Designing a minibinder for a halobacterial PemK-like toxin

The starting design is a helical minibinder of 91 residues, modelled against a PemK-like, MazF-like toxin of a type II toxin-antitoxin system from Halobacteria.

Target sequence: MTRGQLPNRIRRGDVVWVEDPFGFDASDGTDDPDDHPYVIISTDAHPFHGTEYLAMLITTTERDEAIGVQDTDWEYGSLSKPSYISPWTVVTVKDSALFGYQGQLEPIVVDTAVEQLPPYVGL

Starting binder: MEELIREIKEKLEKMDPAERRRFLKEVRREIAALVSEGEMTIEEAVRVHAEMLVRYARENEEDARKMIMDTEIKLGPEAAEELRRTAERLQ

This is the structural model for those sequences.
């Protein structure tokens, strides 16, 4: 299992590795801050699409609220460990901070994850 | 190996494009599992994928690109490069 080359155009459902998404990871020195991938959830409707994207954290931690990613949920690609999307961990990622690629999830699993977000923000 | 490739090609002949995409996704997943389990070599996996890629390069460039990207992620960049080369030789 390897990290692939980023596609020329980032699309909703792409699973990427992000360099220093929070800007504090190197100061800790105890963790590898880039050891978690993210799934892109935004589309070209995003006002800064191409430069910035909205993404959700993917972890190996199983929780009732997280969306499990099954082998069949990939359009192509994979992750080597059991993986879960965390819909409550939404970040803006810069295109320039992306450095690795794992493939693309099918729309239905991304939709499921995104549908969890409105209640978290009062909707 | 040649028997597996022949059987896959025969099934594909009977499918419309949506059925073929789903079927090929299953084939890629199964082959990746066989490689992970040590039951198929990367070279054998590349050969199967190359036969599929030759068929798709003329029908659907997006599906061909997905096959190459899937191979790179699951089997590595050298395997993906060999996939492209092998597919060109088979044309």
């Amino acid at each position: 299992m390897t990290r692939g080359q980023l596609p020329n155009r980032i699309r909703r459902g792409d699973v990427v590795w992000v360099e220093d998404p929070f800007g504090f990871d190197a100061s800790d020195g105890t963790d590898d801050p880039d050891d978690h991938p993210y799934v892109i959830i935004s589309t070209d409707a995003h006002p800064f699409h191409g430069t910035e994207y909205l993404a959700m954290l993917i972890t190996t931690t199983e929780r009732d609220e997280a969306i499990g990613v099954q082998d069949t949920d990939w359009e192509y690609g994979s992750l080597s460990k059991p993986s879960y999307i965390s819909p409550w961990t939404v970040v803006t990622v810069k295109d320039s901070a992306l450095f690795g690629y794992q493939g693309q999830l099918e729309p239905i699993v991304v939709d499921t994850a995104v549908e969890q977000l409105p209640p978290y923000v009062g909707l | 190996m040649e028997e597996l490739i022949r059987e896959i090609k025969e099934k594909l002949e009977k499918m419309d494009p949506a059925e073929r995409r789903r079927f090929l996704k299953e084939v890629r997943r199964e082959i990746a599992a066989l490689v992970s389990e040590g039951e198929m070599t990367i070279e054998e996996a590349v050969r199967v994928h190359a036969e599929m890629l030759v068929r798709y390069a003329r029908e659907n460039e997006e599906d061909a690109r997905k096959m190459i990207m899937d191979t790179e992620i699951k089997l590595g960049p050298e395997a993906a490069e060999e996939l492209r080369r092998t597919a060109e030789r088979l044309q």

The binder sits on a site made mostly of loops. From its helix 2, K25 and R28 reach target E75, while R29 rests against target D71 and T72. Its helix 4 runs past target R11, Y76, G77 and Y101 to T2. All structures and binding outcomes here come from computation, not experiment.

Each step makes several swaps in the parent sequence, meaning the best design so far. Swapped residues always belong to the binder.

Step 1. Is the D70L and K74R variant predicted to bind better than the parent sequence, worse, or the same? Result: Far worse. In helix 4, D70 lies against target Y76 and hydrogen-bonds to the backbone of G77, which K74 also touches. The variant has no reliable placement. Leucine cannot make that side-chain hydrogen bond, a plausible cause, though K74R may contribute.

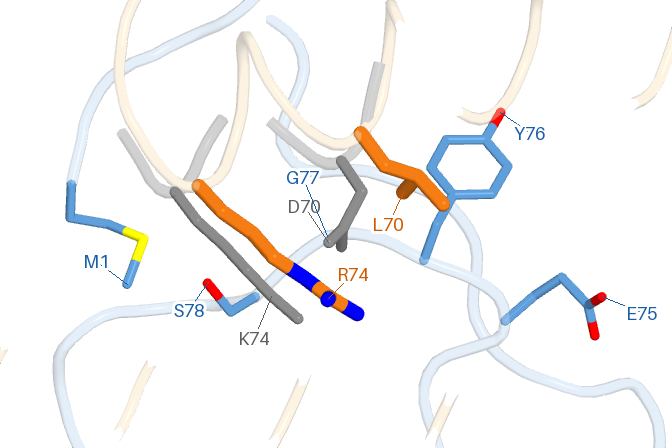
K74R and D70L overlaid on the earlier pose near target E75, Y76 and G77, with old side chains gray, new ones orange and target residues blue. These views use one predicted model apiece and draw its polar contacts as dashes; the text goes by what most predictions agree on, which may be fewer bonds.

Step 2. Is predicted binding improved by Y56F, K66R and M67F? Result: It appears so, by a large margin. K66 pairs with target E75 and touches Y76. In a shifted pose, R66 instead forms a salt bridge with target D14, hydrogen-bonds to Y101 and the R9 backbone, and lies against P7, Y76 and the similarly charged R11. Arginine's broad, donor-rich tip probably suits this mix of partners. F56 in helix 3 and F67 in helix 4 graze target Y76, where their predecessors have no lasting contact. No swap can claim sole credit, and all three enter the parent sequence.

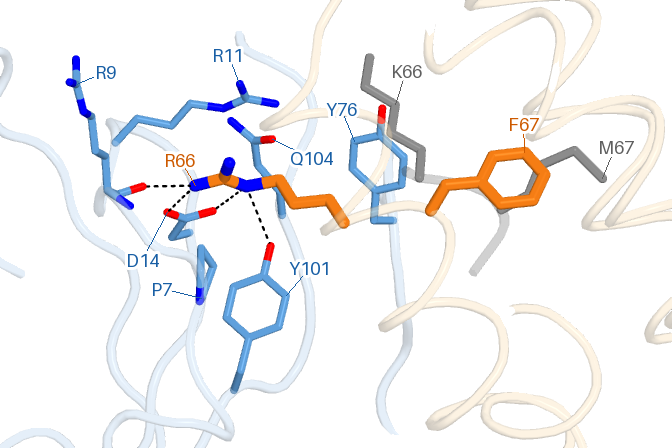
K66R and M67F with target P7, R9, R11, D14, Y76 and Y101.

Step 3. With D63N, M69V and E72D, is modelled binding stronger or weaker? Result: Much weaker. D63 has a salt bridge to target R11 and a hydrogen bond to Y76, whereas neutral N63 only hydrogen-bonds to R11. M69 spans target Q5, L6, P7 and Y101, but the shorter valine reaches just G4 and Y101. Position 72 trades a faint touch on target Q5 for one on T2. Lost charge and reach in helix 4 are the likely costs.

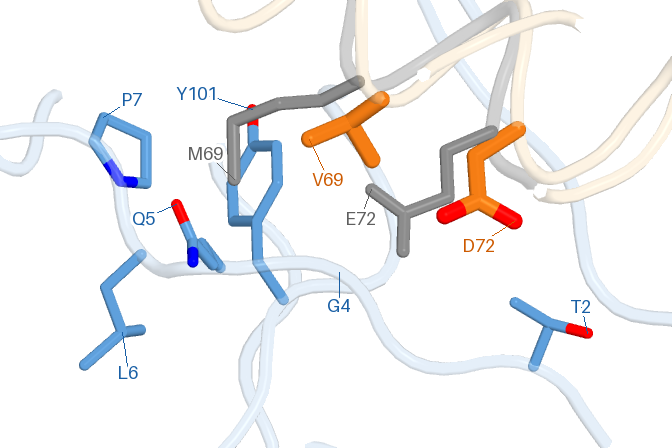
M69V and E72D beside target T2, G4, Q5, L6, P7 and Y101.

Step 4. In what direction, if any, would E19Q and R65F move predicted binding? Result: Upward. R65 in helix 4 hydrogen-bonds to the backbone of target G4 and L6 and touches P7 and N8. F65 gives up those bonds and lays its ring along Q5, L6 and P7, while binder R66 settles against target Y101. Position 19 makes no lasting contact either way, so the ring's fit to this partly nonpolar loop is the likelier explanation. Both swaps are kept.

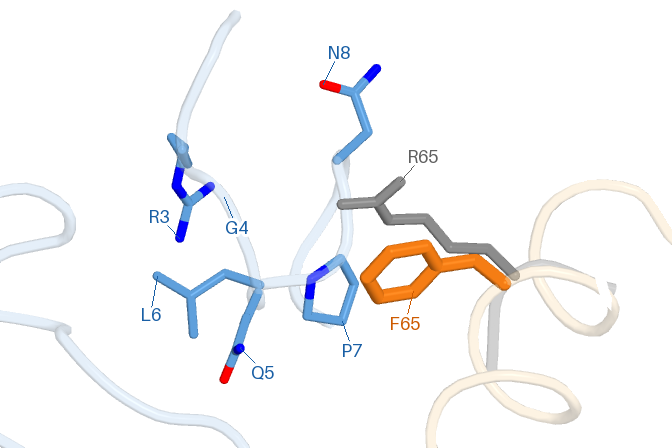
R65F along target G4, Q5, L6, P7 and N8.

Step 5. Does the model rate R29Y with D70Q better than the parent sequence, worse, or the same? Result: Far worse. The light contact of R29 with target D71 and T72, and the hold of D70 on Y76 and G77, give way to an uncertain pose. Glutamine can hydrogen-bond but is longer and uncharged, so it may fit poorly where aspartate sits. The bulky tyrosine could also be responsible.

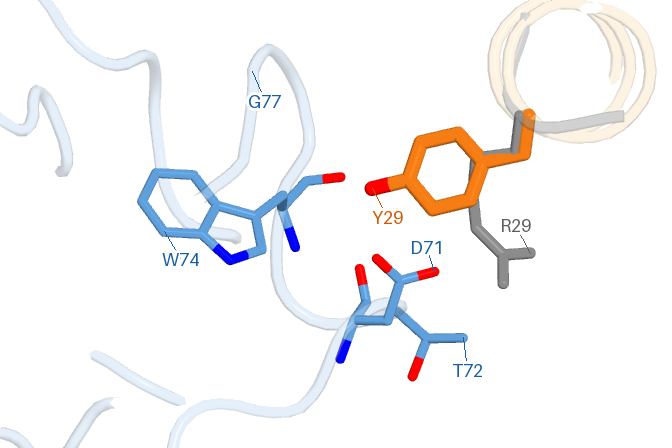
R29Y overlaid on the earlier pose near target D71, T72 and W74.

Step 6. Do R66S and D70N improve the binder's computed binding? Result: It appears not; binding worsens greatly. No dependable pose emerges. Serine is presumably too short to replace the links from R66 to target D14, R9 and Y101. Asparagine keeps the size of D70 beside target G77 but drops its charge, and this pairing cannot show whether that alone is tolerated.

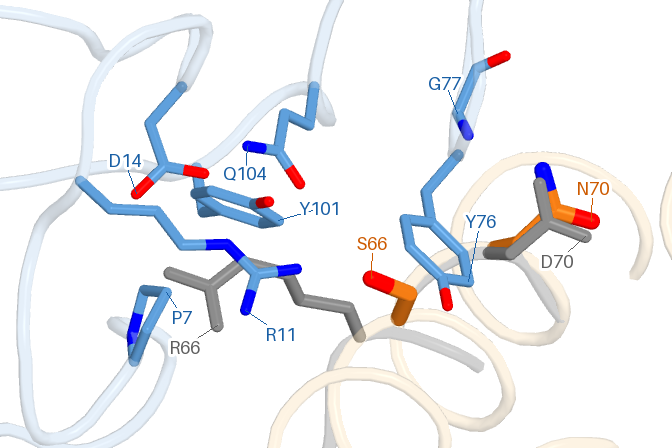
R66S and D70N overlaid on the earlier pose near target R11, D14, Y76, G77 and Y101.

Step 7. Which word fits the predicted binding of E62R, M69L and D70S, stronger or weaker? Result: Weaker, by far. E62 forms a salt bridge with target R9, which arginine would be expected to repel. Branched leucine may not follow methionine's path between target Q5 and Y101, and serine may fall short of the G77 backbone. These remain guesses, since the model cannot place the variant with confidence.

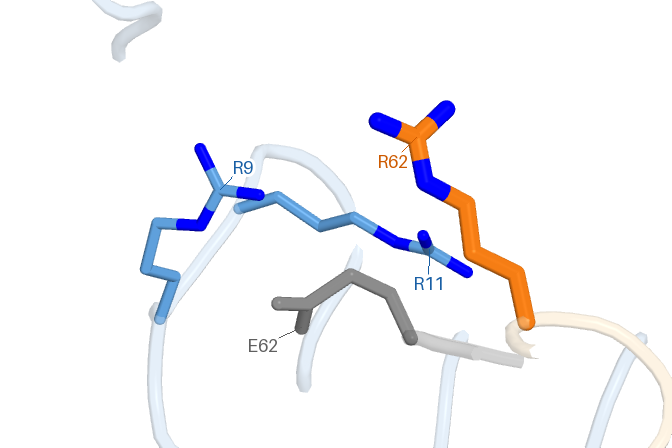
E62R overlaid on the earlier pose beside target R9 and R11.

Step 8. Which way, if any, do E62D and E72L shift modelled binding? Result: Downward. The shorter D62 keeps the salt bridge to target R9 but no longer nestles against it. L72 loses the faint contact that E72 has with target Q5, and binder M69 also parts from Q5. The charge pair survives, so looser packing may explain the decline.

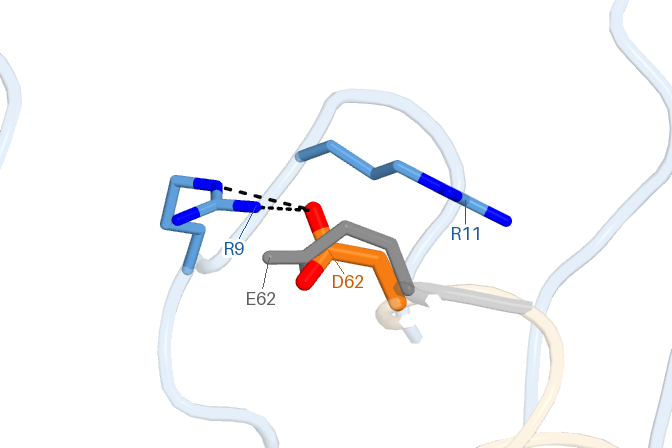
E62D next to target R9 and R11.

Step 9. Compared with the parent sequence, is R29V with F56Y expected to bind better, worse, or the same? Result: Far worse. V29 rests against target D71, which R29 only brushes, but Y56 loses the light touch of F56 on target Y76. Elsewhere in helix 2, R21 loses its salt bridge with target E75 and R28 leaves Y76. Despite new contacts from helix 4, the restored hydroxyl or the loss of arginine may unsettle this edge of the interface.

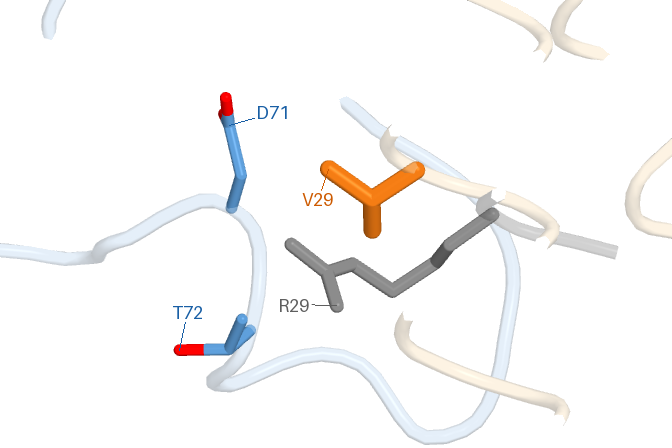
R29V beside target D71 and T72.

Step 10. Is the binder predicted to gain from R22E, S36D and E82S? Result: It appears so. None of the old residues has a lasting target contact, nor do D36 and S82. E22 in helix 2 sits near the acidic target residues E75 and E106, which would ordinarily be unfavorable, so the swaps' own contacts do not explain the gain. An indirect effect is possible, as binder K25 regains its salt bridge to target E75 and F56 sits more firmly against Y76. All three swaps join the parent sequence.

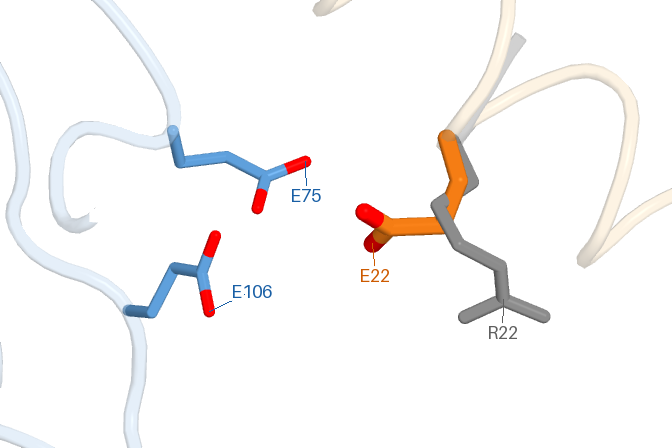
R22E near target E75 and E106.

Step 11. Do R28Q and F56Y make computed binding stronger or weaker? Result: Much weaker. R28 hydrogen-bonds to the backbone of target E75 and leans on Y76, while the shorter Q28 merely skims both. Y56 also has less contact with Y76 than F56 does. Binder E62 gains a salt bridge to target R9, but this apparently cannot offset the looser hold around Y76.

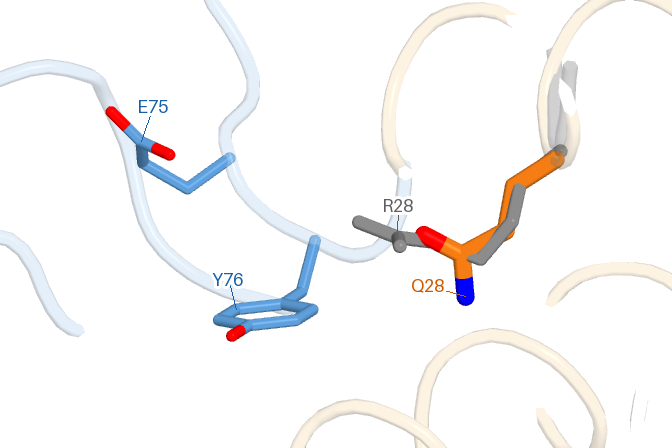
R28Q beside target E75 and Y76.

Step 12. Where, if anywhere, would R29N, R66Y and I73H move predicted binding? Result: Sharply downward. In the parent sequence, R29 touches target T72, R66 pairs with D14, and I73 fits against G77, Y101 and Q102, with a backbone hydrogen bond to T2. The variant has no trustworthy pose. Tyrosine cannot supply the salt bridge, and polar histidine may suit the isoleucine's niche poorly, but their effects cannot be separated from that of R29N.

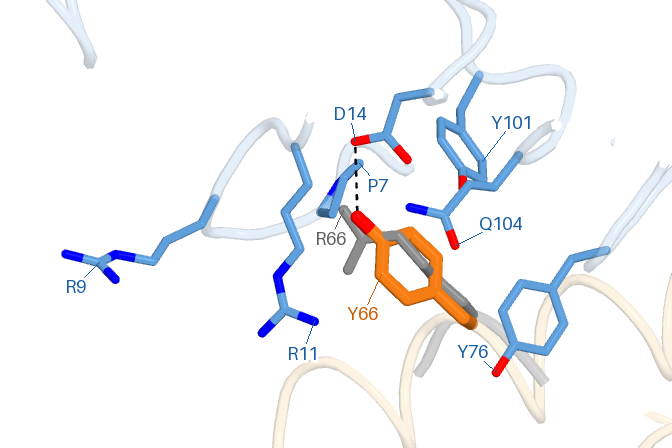
R66Y among target P7, R11, D14, Y76 and Y101.

Step 13. Is modelled binding better, worse, or the same with R66N, F67I and D70R? Result: Far worse. The model finds no settled arrangement. Asparagine lacks the reach and charge that R66 offers target D14, isoleucine removes a ring bordering Y76, and arginine puts a long positive side chain where D70 meets G77. Disrupting several neighboring helix 4 contacts together is probably too much.

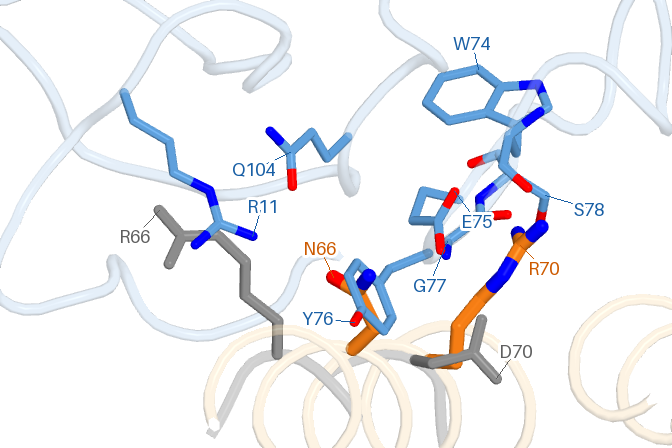
R66N and D70R overlaid on the earlier pose near target R11, E75, Y76 and G77.

Step 14. Is binding expected to improve with R66D and F67N? Result: It appears not; it worsens greatly. D66 still touches target Y76, but loses the arginine's links to D14, R9 and Y101 and lies near E75, another negative charge. N67 loses the slight contact with Y76, and binder D63 loses its salt bridge to target R11. The charge reversal is the more obvious suspect.

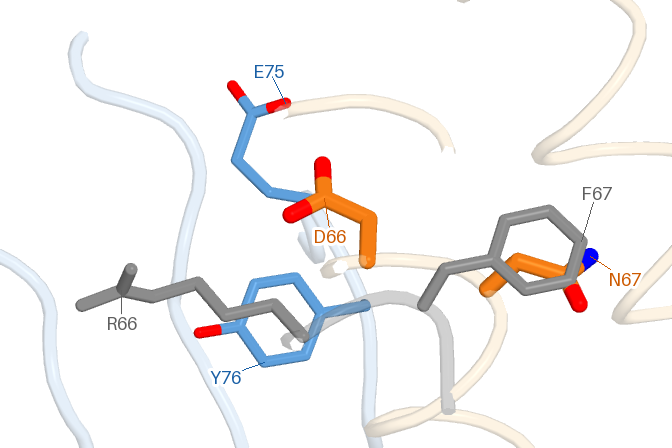
R66D and F67N near target E75 and Y76, with the old binder overlaid on the new pose.

Step 15. Stronger or weaker: what is the prediction for R29T with F67A? Result: Much weaker. T29 grazes target D71 instead of resting on T72, and A67 has no lasting contact. Binder F56 and D63 both stop packing against target Y76, and K25 loses its salt bridge to E75. Although F67 itself hardly touches the target, its bulk may support the residues around Y76.

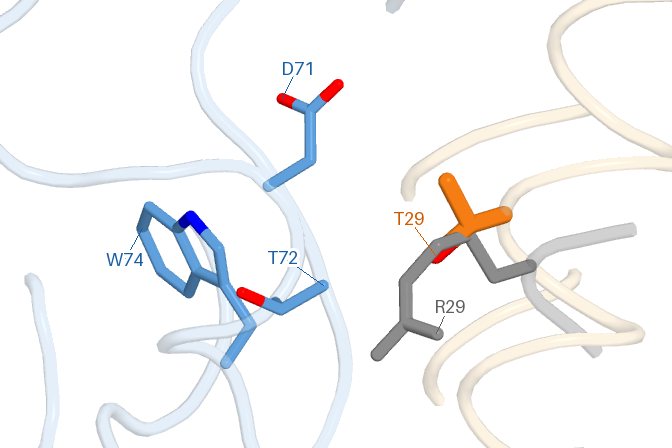
R29T near target D71, T72 and W74.

Step 16. In which direction, if any, do E62Q and R66F take computed binding? Result: Far downward. F66 still lies against target P7, Y76 and Y101, but has neither the arginine's salt bridge to D14 nor its hydrogen bonds. Q62 loses only a slight touch on target R11, while binder D63 loses its bonds to R11 and Y76. This suggests that packing alone is not enough at position 66.

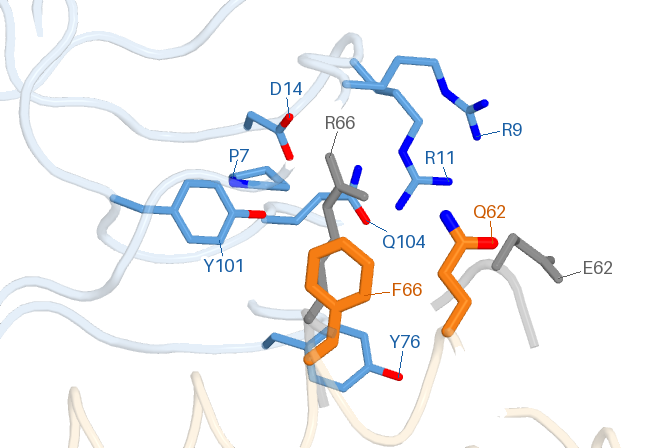
R66F and E62Q with target P7, R11, D14, Y76 and Y101.

Step 17. Is the K25G and F67I variant predicted to be better than the parent sequence, worse, or the same? Result: Far worse. K25 forms salt bridges with target E75 and E106, which glycine cannot do, and I67 no longer brushes Y76. Binder R21 and R28 also lose their bonds to E75. Glycine tends to loosen helices, so helix 2 may lose both charge and stiffness, which new contacts from helix 4 do not repay.

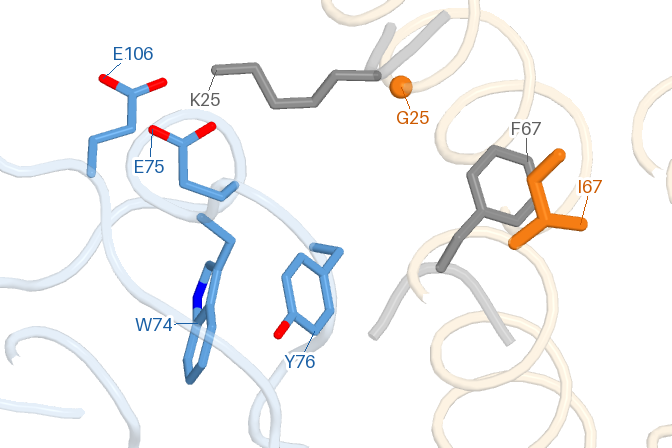
K25G and F67I near target E75, Y76 and E106.

The best design overall comes from step 10. It carries E19Q, R22E, S36D, Y56F, R65F, K66R, M67F and E82S, and is predicted to bind far better than the start, with a confidently modelled interface.

Final binder: MEELIREIKEKLEKMDPAQRREFLKEVRREIAALVDEGEMTIEEAVRVHAEMLVRFARENEEDAFRFIMDTEIKLGPEAAESLRRTAERLQ

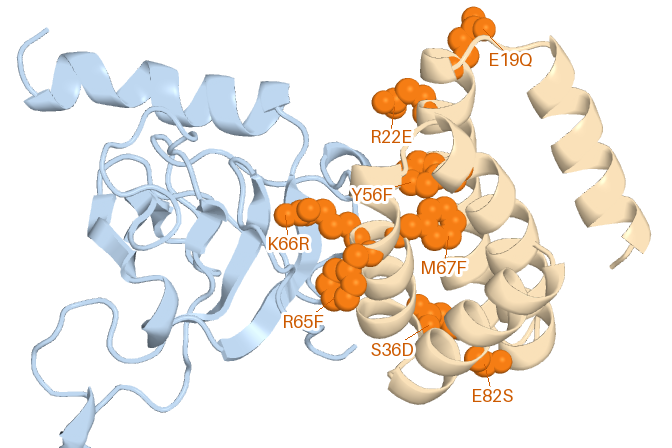
The whole final complex, with the target pale blue, the binder pale orange and side chains that differ from the start as orange spheres.

What does this target want from a binder? Since swaps always come in groups, each preference is an inference. The predictions favor arginine at binder position 66, where it combines a salt bridge to target D14 with hydrogen bonds and packing. They favor aspartate at 63 for target R11 and Y76, and at 70 for the G77 backbone. Nonpolar F65, M69 and I73 suit the target's N-terminal loop and the surface around Y101, while phenylalanines at 56 and 67 border Y76. On helix 2, long positive side chains at 21, 25 and 28 suit the acidic patch of target E75 and E106, and arginine at 29 fares better than any variant lacking it.

The predictions argue against replacing R66 or D70, shrinking residue 67 or 69, returning to tyrosine at 56, and stripping positive charge from the helix 2 residues that meet target E75.